Antibody Fv variants against V-type ATP synthase subunit F

The target was subunit F of a V-type ATP synthase from Bacillota. The site lay on a mostly helical surface, where leucine and valine side chains sat among acidic and basic ones. All structures and binding effects described here were computed, and none was measured.

Target sequence: MPKYKIAVIGDKDSILGFKTIGVDTYPVTSSEEALAVLKKLAASDCGVIFLTEELAGELEDVVNELNKRFLPAVVLIPNSKGTLGIGIDQIKKNVEKAIGADILFRKEG

Starting Fv: VH: QVQLVQSGAEVKKPGSSVKVSCKASGGTDEFVRFHWVRQAPGQGLEYLGYISLLSLRTNYNEKFKGRVTITADKSTSTAYMELSSLRSEDTAVYYCARRPPFDSPYSTEYWGQGTMVTVSS VL: DVVMTQSPLSLPVTLGQPASISCRSSQSLLRNKNTHQLYWFQQRPGQSPRRLIYKASNRDSGVPDRFSGSGSGTDFTLKISRVEAEDVGVYYCMQSKKFPETFGQGTKLEIK

Computed backbone of the complex, before any changes:
Amino acid sequence: MPKYKIAVIGDKDSILGFKTIGVDTYPVTSSEEALAVLKKLAASDCGVIFLTEELAGELEDVVNELNKRFLPAVVLIPNSKGTLGIGIDQIKKNVEKAIGADILFRKEG
Amino acid sequence: QVQLVQSGAEVKKPGSSVKVSCKASGGTDEFVRFHWVRQAPGQGLEYLGYISLLSLRTNYNEKFKGRVTITADKSTSTAYMELSSLRSEDTAVYYCARRPPFDSPYSTEYWGQGTMVTVSS
Amino acid sequence: DVVMTQSPLSLPVTLGQPASISCRSSQSLLRNKNTHQLYWFQQRPGQSPRRLIYKASNRDSGVPDRFSGSGSGTDFTLKISRVEAEDVGVYYCMQSKKFPETFGQGTKLEIK
């Protein structure tokens, strides 16, 4: 599996648990801060960026444009107050699935 | 601090094409869109389309689809607009505008100085 | 296309007096709960357009506080609390809710 970074951007409470599974966490309090992090990560070796839905609302166009590129993949996640009942295992499974899909398509290049 | 500098005025014959350039100085931010707008003499503003510098994807006003082509060069932060099959009603000042990906108190929309294109037989 | 209708089209104003320009859209410009995709531009004689107001009510950087925008849904207003000589020009509203972007016809502000 190629070494790509996996990152999550969002409010502190929504992203806290991602640290335990090796995801780089970027706590932010505004869409302006989220945009600055998105720009930094897009210029890096980041393969997957998780972004909380509240922040994504104002950044919809940026997210759509980024997802038209080969990398990174920007994946929306719910904020913690929009409870999904997701355990750490489900988060880990979703991350591993995203990495697997990207690896499959990148092996051609 | 960003300036948009457009190419010079052009006089064209009907049926020909024109290509206008718009170069952003003072930055290489890829997270912008370049929009093209024209203004016929004594008339209002009319939207042509845009290009995203990030994805290089375009969207064109259907009124001009088939005659307008918008391209960009990321490395020079330059957008281009080409209008083909020119008619006398295409005589106008053509403006480019660079917009941030997200409107905020810390972002700004920049406009070029305009390029006069005159179509006459 | 979304039709944008401005009134008045010609607005002579006495220096120092208020001015008000109306803009109406053929459909709602509401995007997300409180965000309206409505913009105001100023074009001084012989100059490029300059954005004054974004998202209906927010002044752009460097725009004097005598300019204010208001409205919601389909009805929007640009106000100038005290007109100055430098305010002469044509004012346009524009929507970006539905592609393609469309402008109002323009309102020519003049000092009487």

Numbering is sequential along each chain and follows no antibody scheme. Binder residues are marked VH or VL, and all others belong to the target. Each design was made from the best so far, the incumbent, and compared with it.

Under VH Phe31→Ser, predicted affinity went down, and the starting Fv remained the incumbent. This CDR-H1 phenylalanine had rested against target Lys39, Val62 and Leu66, whereas the serine variant could not be placed reliably. A small polar side chain probably could not cover that largely nonpolar patch.

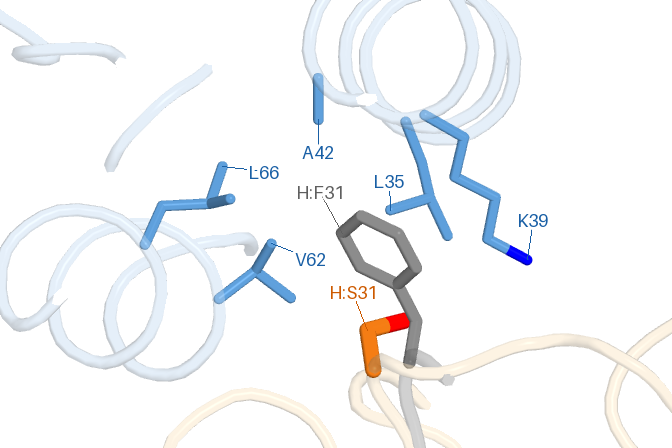
VH Phe31→Ser laid onto the earlier design's pose, with the old side chain gray, the new one orange, and target Leu35, Lys39, Ala42, Val62 and Leu66 blue. In every panel, a dashed line is a polar contact in that particular model; a bond that most other predictions lack is treated as absent in the text.

Against the target, the VH Arg57→Ser form was predicted to perform better than the incumbent, and it was carried forward. The CDR-H2 arginine had held its positive charge close to target Lys68. Serine still touched that lysine but hydrogen-bonded to it and to Glu65, while VH Arg33 gained packing against Asp61 and VH Ser55 against Lys68. Relief of charge repulsion, together with the fit of a short hydroxyl side chain, plausibly explained the gain.

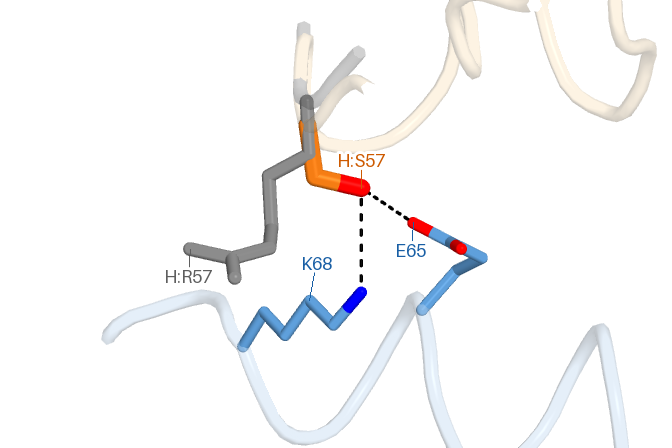
VH Arg57→Ser beside target Glu65 and Lys68.

VH Leu54→Arg was classed as affinity-reducing in the prediction and was set aside. In CDR-H2, leucine had lain against target Glu65, Leu66 and Arg69. Arginine made a backbone hydrogen bond with Arg69, but lost Leu66 and brought like charges together. The lost nonpolar contact and the repulsion apparently outweighed the new bond.

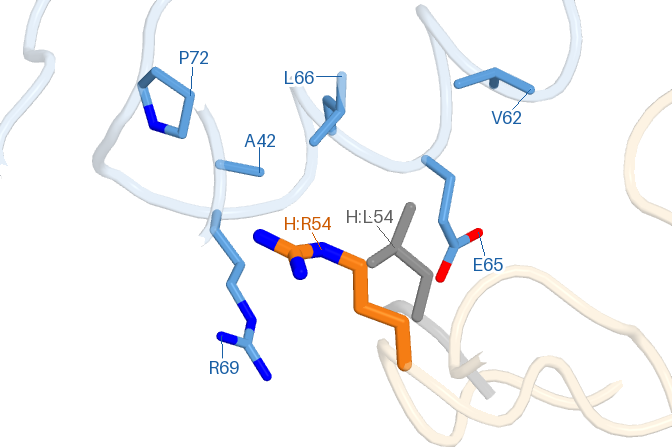
VH Leu54→Arg among target residues including Glu65, Leu66 and Arg69.

Relative to the incumbent, VH Ser55→Lys gave far weaker predicted binding. This CDR-H2 serine had hydrogen-bonded to target Glu65 and touched Lys68. No dependable arrangement emerged for the variant, so the cause was uncertain, although a long cationic side chain might have both crowded and repelled Lys68.

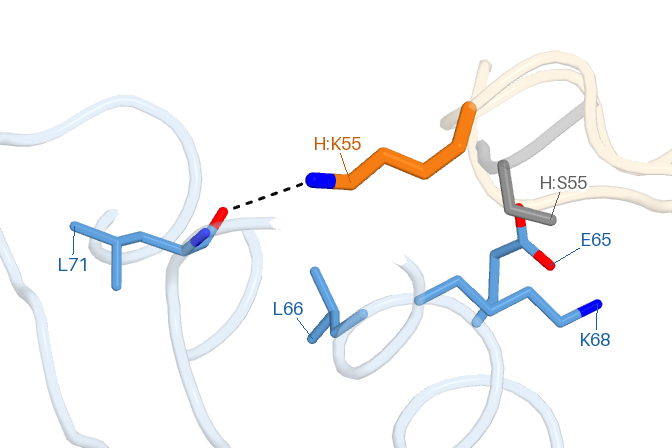
VH Ser55→Lys with target Glu65, Leu66, Lys68 and Leu71.

The net result of VH Phe102→Tyr was improved predicted binding, and this design became the incumbent. The CDR-H3 phenylalanine had contacted target Ser31, Glu32, Leu35 and Leu59. Tyrosine instead lay against Leu35 and Val62 and hydrogen-bonded to Lys39. A ring able to make both nonpolar and polar contacts may have suited this mixed surface, even though VH Arg33 lost its contacts with Asp61 and VH Ser57 its bond to Glu65.

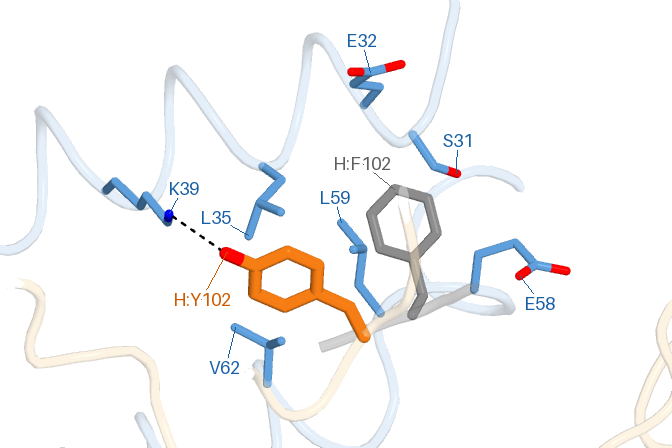
VH Phe102→Tyr among target residues including Leu35, Lys39, Leu59 and Val62.

Within the binder, VH Thr108→Gln left predicted affinity about the same and was not retained. Neither side chain at this CDR-H3 position made a persistent target contact, which was consistent with the neutral result.

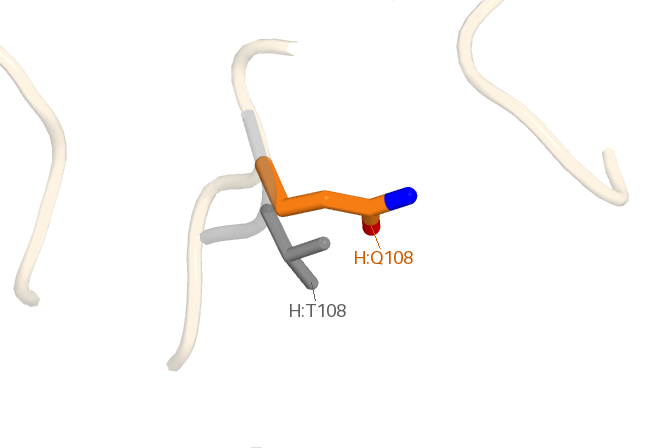
VH Thr108→Gln, with no target residue near enough to be drawn.

With VH Ser52→Gly, computed affinity fell. The CDR-H2 serine had hydrogen-bonded to target Glu65, which glycine only grazed. VH Ser57 regained its own bond to that glutamate, but this seemingly did not compensate for the missing hydroxyl, and glycine may also have loosened the loop.

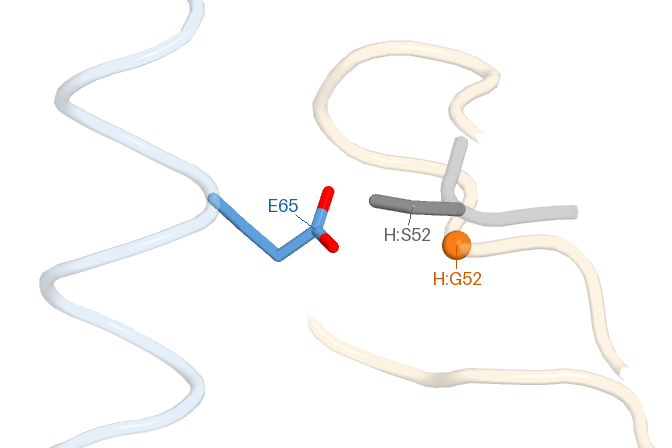
VH Ser52→Gly beside target Glu65.

The VH Arg33→Tyr form was predicted to perform worse against the target than the incumbent. The salt bridge from this CDR-H1 position to target Glu65 gave way to a hydrogen bond and packing. VH Tyr102 also shifted, exchanging Lys39 and Val62 for Ser31, Glu58 and Leu59. A neutral donor appeared to be an incomplete replacement for a positive charge facing the carboxylate.

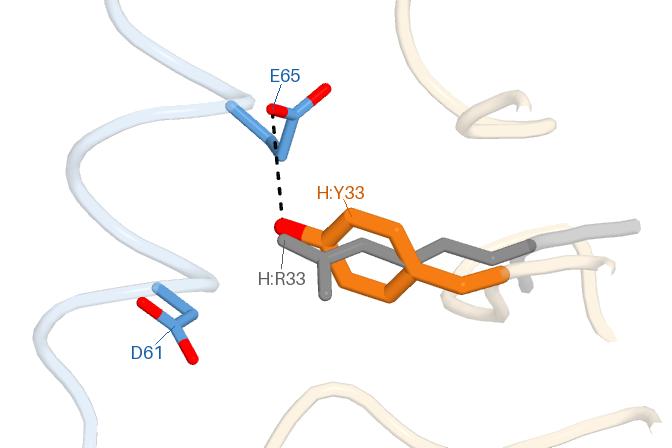
VH Arg33→Tyr with target Asp61 and Glu65.

The prediction marked VH Ser57→Gln as affinity-reducing. Glutamine still touched target Lys68 but lacked the hydrogen bond that serine had made. Since both are uncharged, neutrality alone seemed insufficient here, and the longer side chain probably placed its polar group less well.

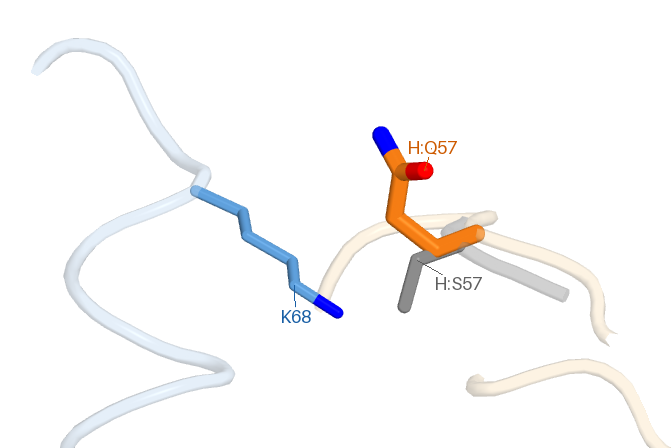
VH Ser57→Gln beside target Lys68.

Compared with the incumbent, VH Asp29→Tyr was predicted to bind far more weakly. The CDR-H1 aspartate had formed a salt bridge with target Lys39, and the variant yielded no trustworthy model of the complex. Loss of the charge pair was a likely cause, although the bulk of the ring could also have contributed.

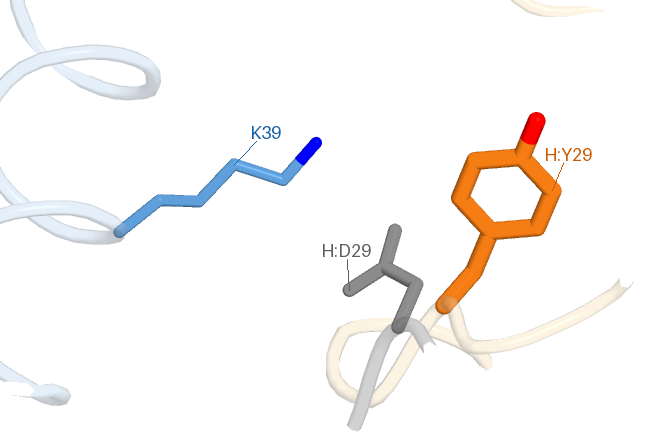
VH Asp29→Tyr beside target Lys39.

The overall result of combining VH Arg33→Tyr with VL Arg31→Tyr was much poorer predicted binding. VH Tyr33 merely lay against target Glu65, without the former salt bridge. In CDR-L1, VL Arg31 had paired with Glu60 and Asp61, whereas tyrosine offered only a hydrogen bond to Glu60. VH Tyr102 again lost Lys39 and Val62. The decline exceeded that for VH Arg33→Tyr alone, suggesting that the VL charge also mattered, although its substitution was never examined separately.

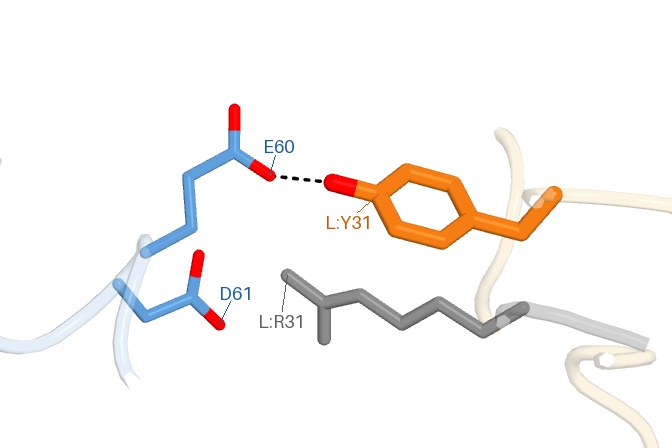
VL Arg31→Tyr with target Glu60 and Asp61.

In the Fv, VH Ser57→Tyr decreased modelled affinity for the target. Like glutamine, tyrosine leaned on target Lys68 without hydrogen-bonding to it. A hydroxyl therefore seemed useful here when held close to the backbone, as in serine, and not at the end of a ring.

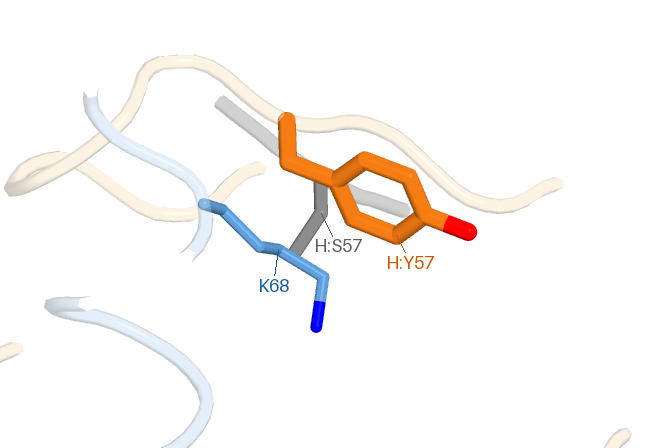
VH Ser57→Tyr beside target Lys68.

Under VH Ser52→Phe, predicted affinity dropped steeply. The ring pressed against target Glu65 in place of the serine hydrogen bond. VH Leu54 lost contact with Glu65 and Leu66, and VH Tyr102 lost its bond to Lys39, although VH Tyr50 gained bonds to Glu65 and Lys68. Glycine had also removed the hydroxyl, so the heavier penalty probably reflected bulk disturbing the neighbouring contacts.

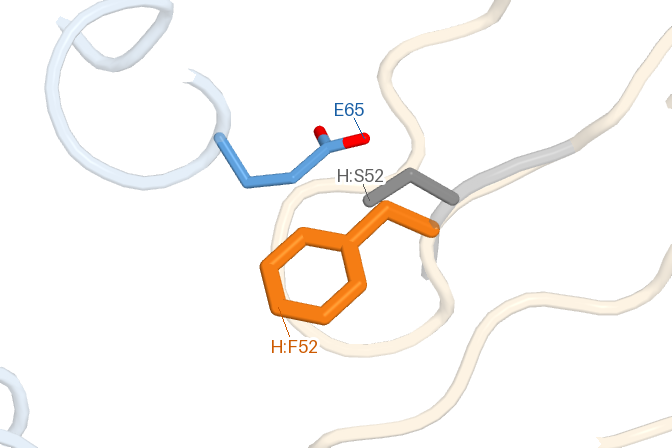
VH Ser52→Phe beside target Glu65.

Against the target, the VH Phe31→Met form fared worse than the incumbent in the prediction. Methionine preserved contact with target Lys39, Val62 and Leu66, but not with Ala42, which phenylalanine reached in the incumbent. Together with the serine result, this suggested that a broad, rigid ring covered the patch better than a small or flexible side chain.

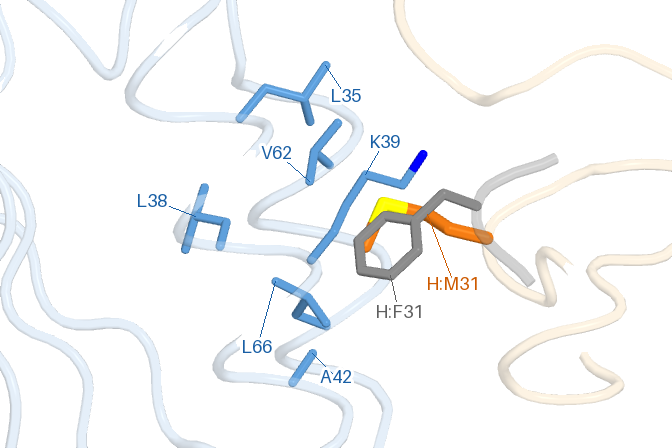
VH Phe31→Met among target residues including Lys39, Ala42, Val62 and Leu66.

VH Pro101→Leu together with VL Thr35→Ser was predicted to be strongly affinity-enhancing, and both were retained. In CDR-H3, proline had touched only target Val62, whereas leucine also reached Asp61 and Glu65. The VL position, in CDR-L1, made no lasting target contact before or after. VH Ser57 recovered its bond to Glu65, and VH Tyr102 exchanged Lys39 and Val62 for Ser31 and Glu32. Fuller packing against the helix was a plausible explanation, but neither substitution was made alone, so the gain could be assigned only to the pair.

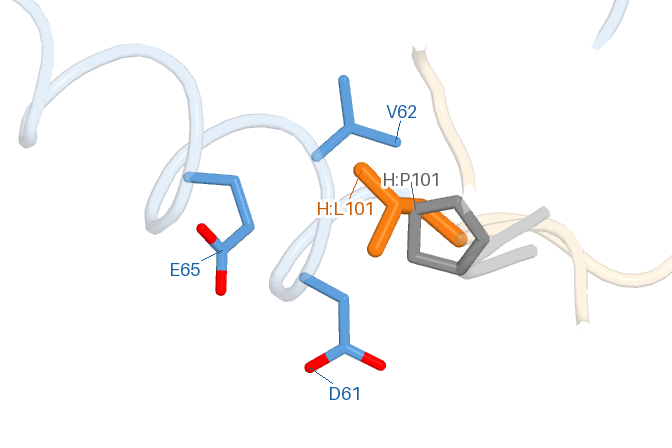
VH Pro101→Leu with target Asp61, Val62 and Glu65.

The best design overall thus carried VH Arg57→Ser, VH Pro101→Leu, VH Phe102→Tyr and VL Thr35→Ser. It was predicted to bind far better than the starting Fv, and its interface was modelled with confidence.

Final Fv: VH: QVQLVQSGAEVKKPGSSVKVSCKASGGTDEFVRFHWVRQAPGQGLEYLGYISLLSLSTNYNEKFKGRVTITADKSTSTAYMELSSLRSEDTAVYYCARRPLYDSPYSTEYWGQGTMVTVSS VL: DVVMTQSPLSLPVTLGQPASISCRSSQSLLRNKNSHQLYWFQQRPGQSPRRLIYKASNRDSGVPDRFSGSGSGTDFTLKISRVEAEDVGVYYCMQSKKFPETFGQGTKLEIK

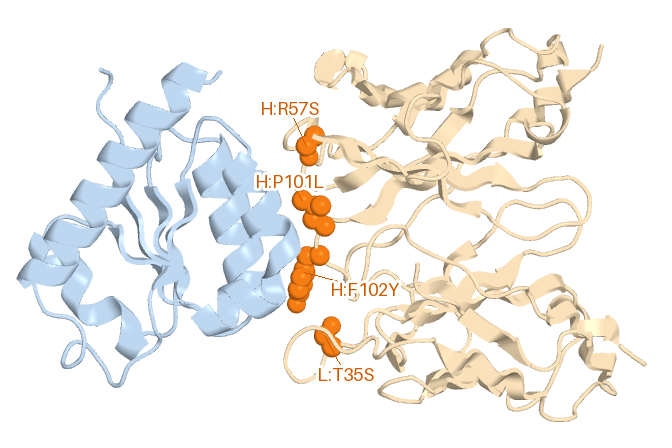
The whole final complex, with the target pale blue, the binder pale orange, and side chains that differ from the start as orange spheres.

The predictions favored a binder that surrounded target Glu65 with a positive charge from VH Arg33 and short hydrogen-bonding side chains from VH Ser52, VH Ser55 and VH Ser57, the last also bonding to Lys68. They favored complementary charges elsewhere too, with VH Asp29 facing Lys39 and, on less direct evidence, VL Arg31 facing Glu60 and Asp61. The nonpolar surface around Leu35, Val62 and Leu66 was best served by aromatic VH Phe31 and VH Tyr102 and aliphatic VH Leu54, joined by VH Leu101 as part of a paired substitution. They disfavored positive side chains beside target Lys68 or Arg69, larger residues in place of the CDR-H2 serines, removal of the VH Ser52 hydroxyl or the VH Phe31 ring, and tyrosine in place of a salt-bridging residue.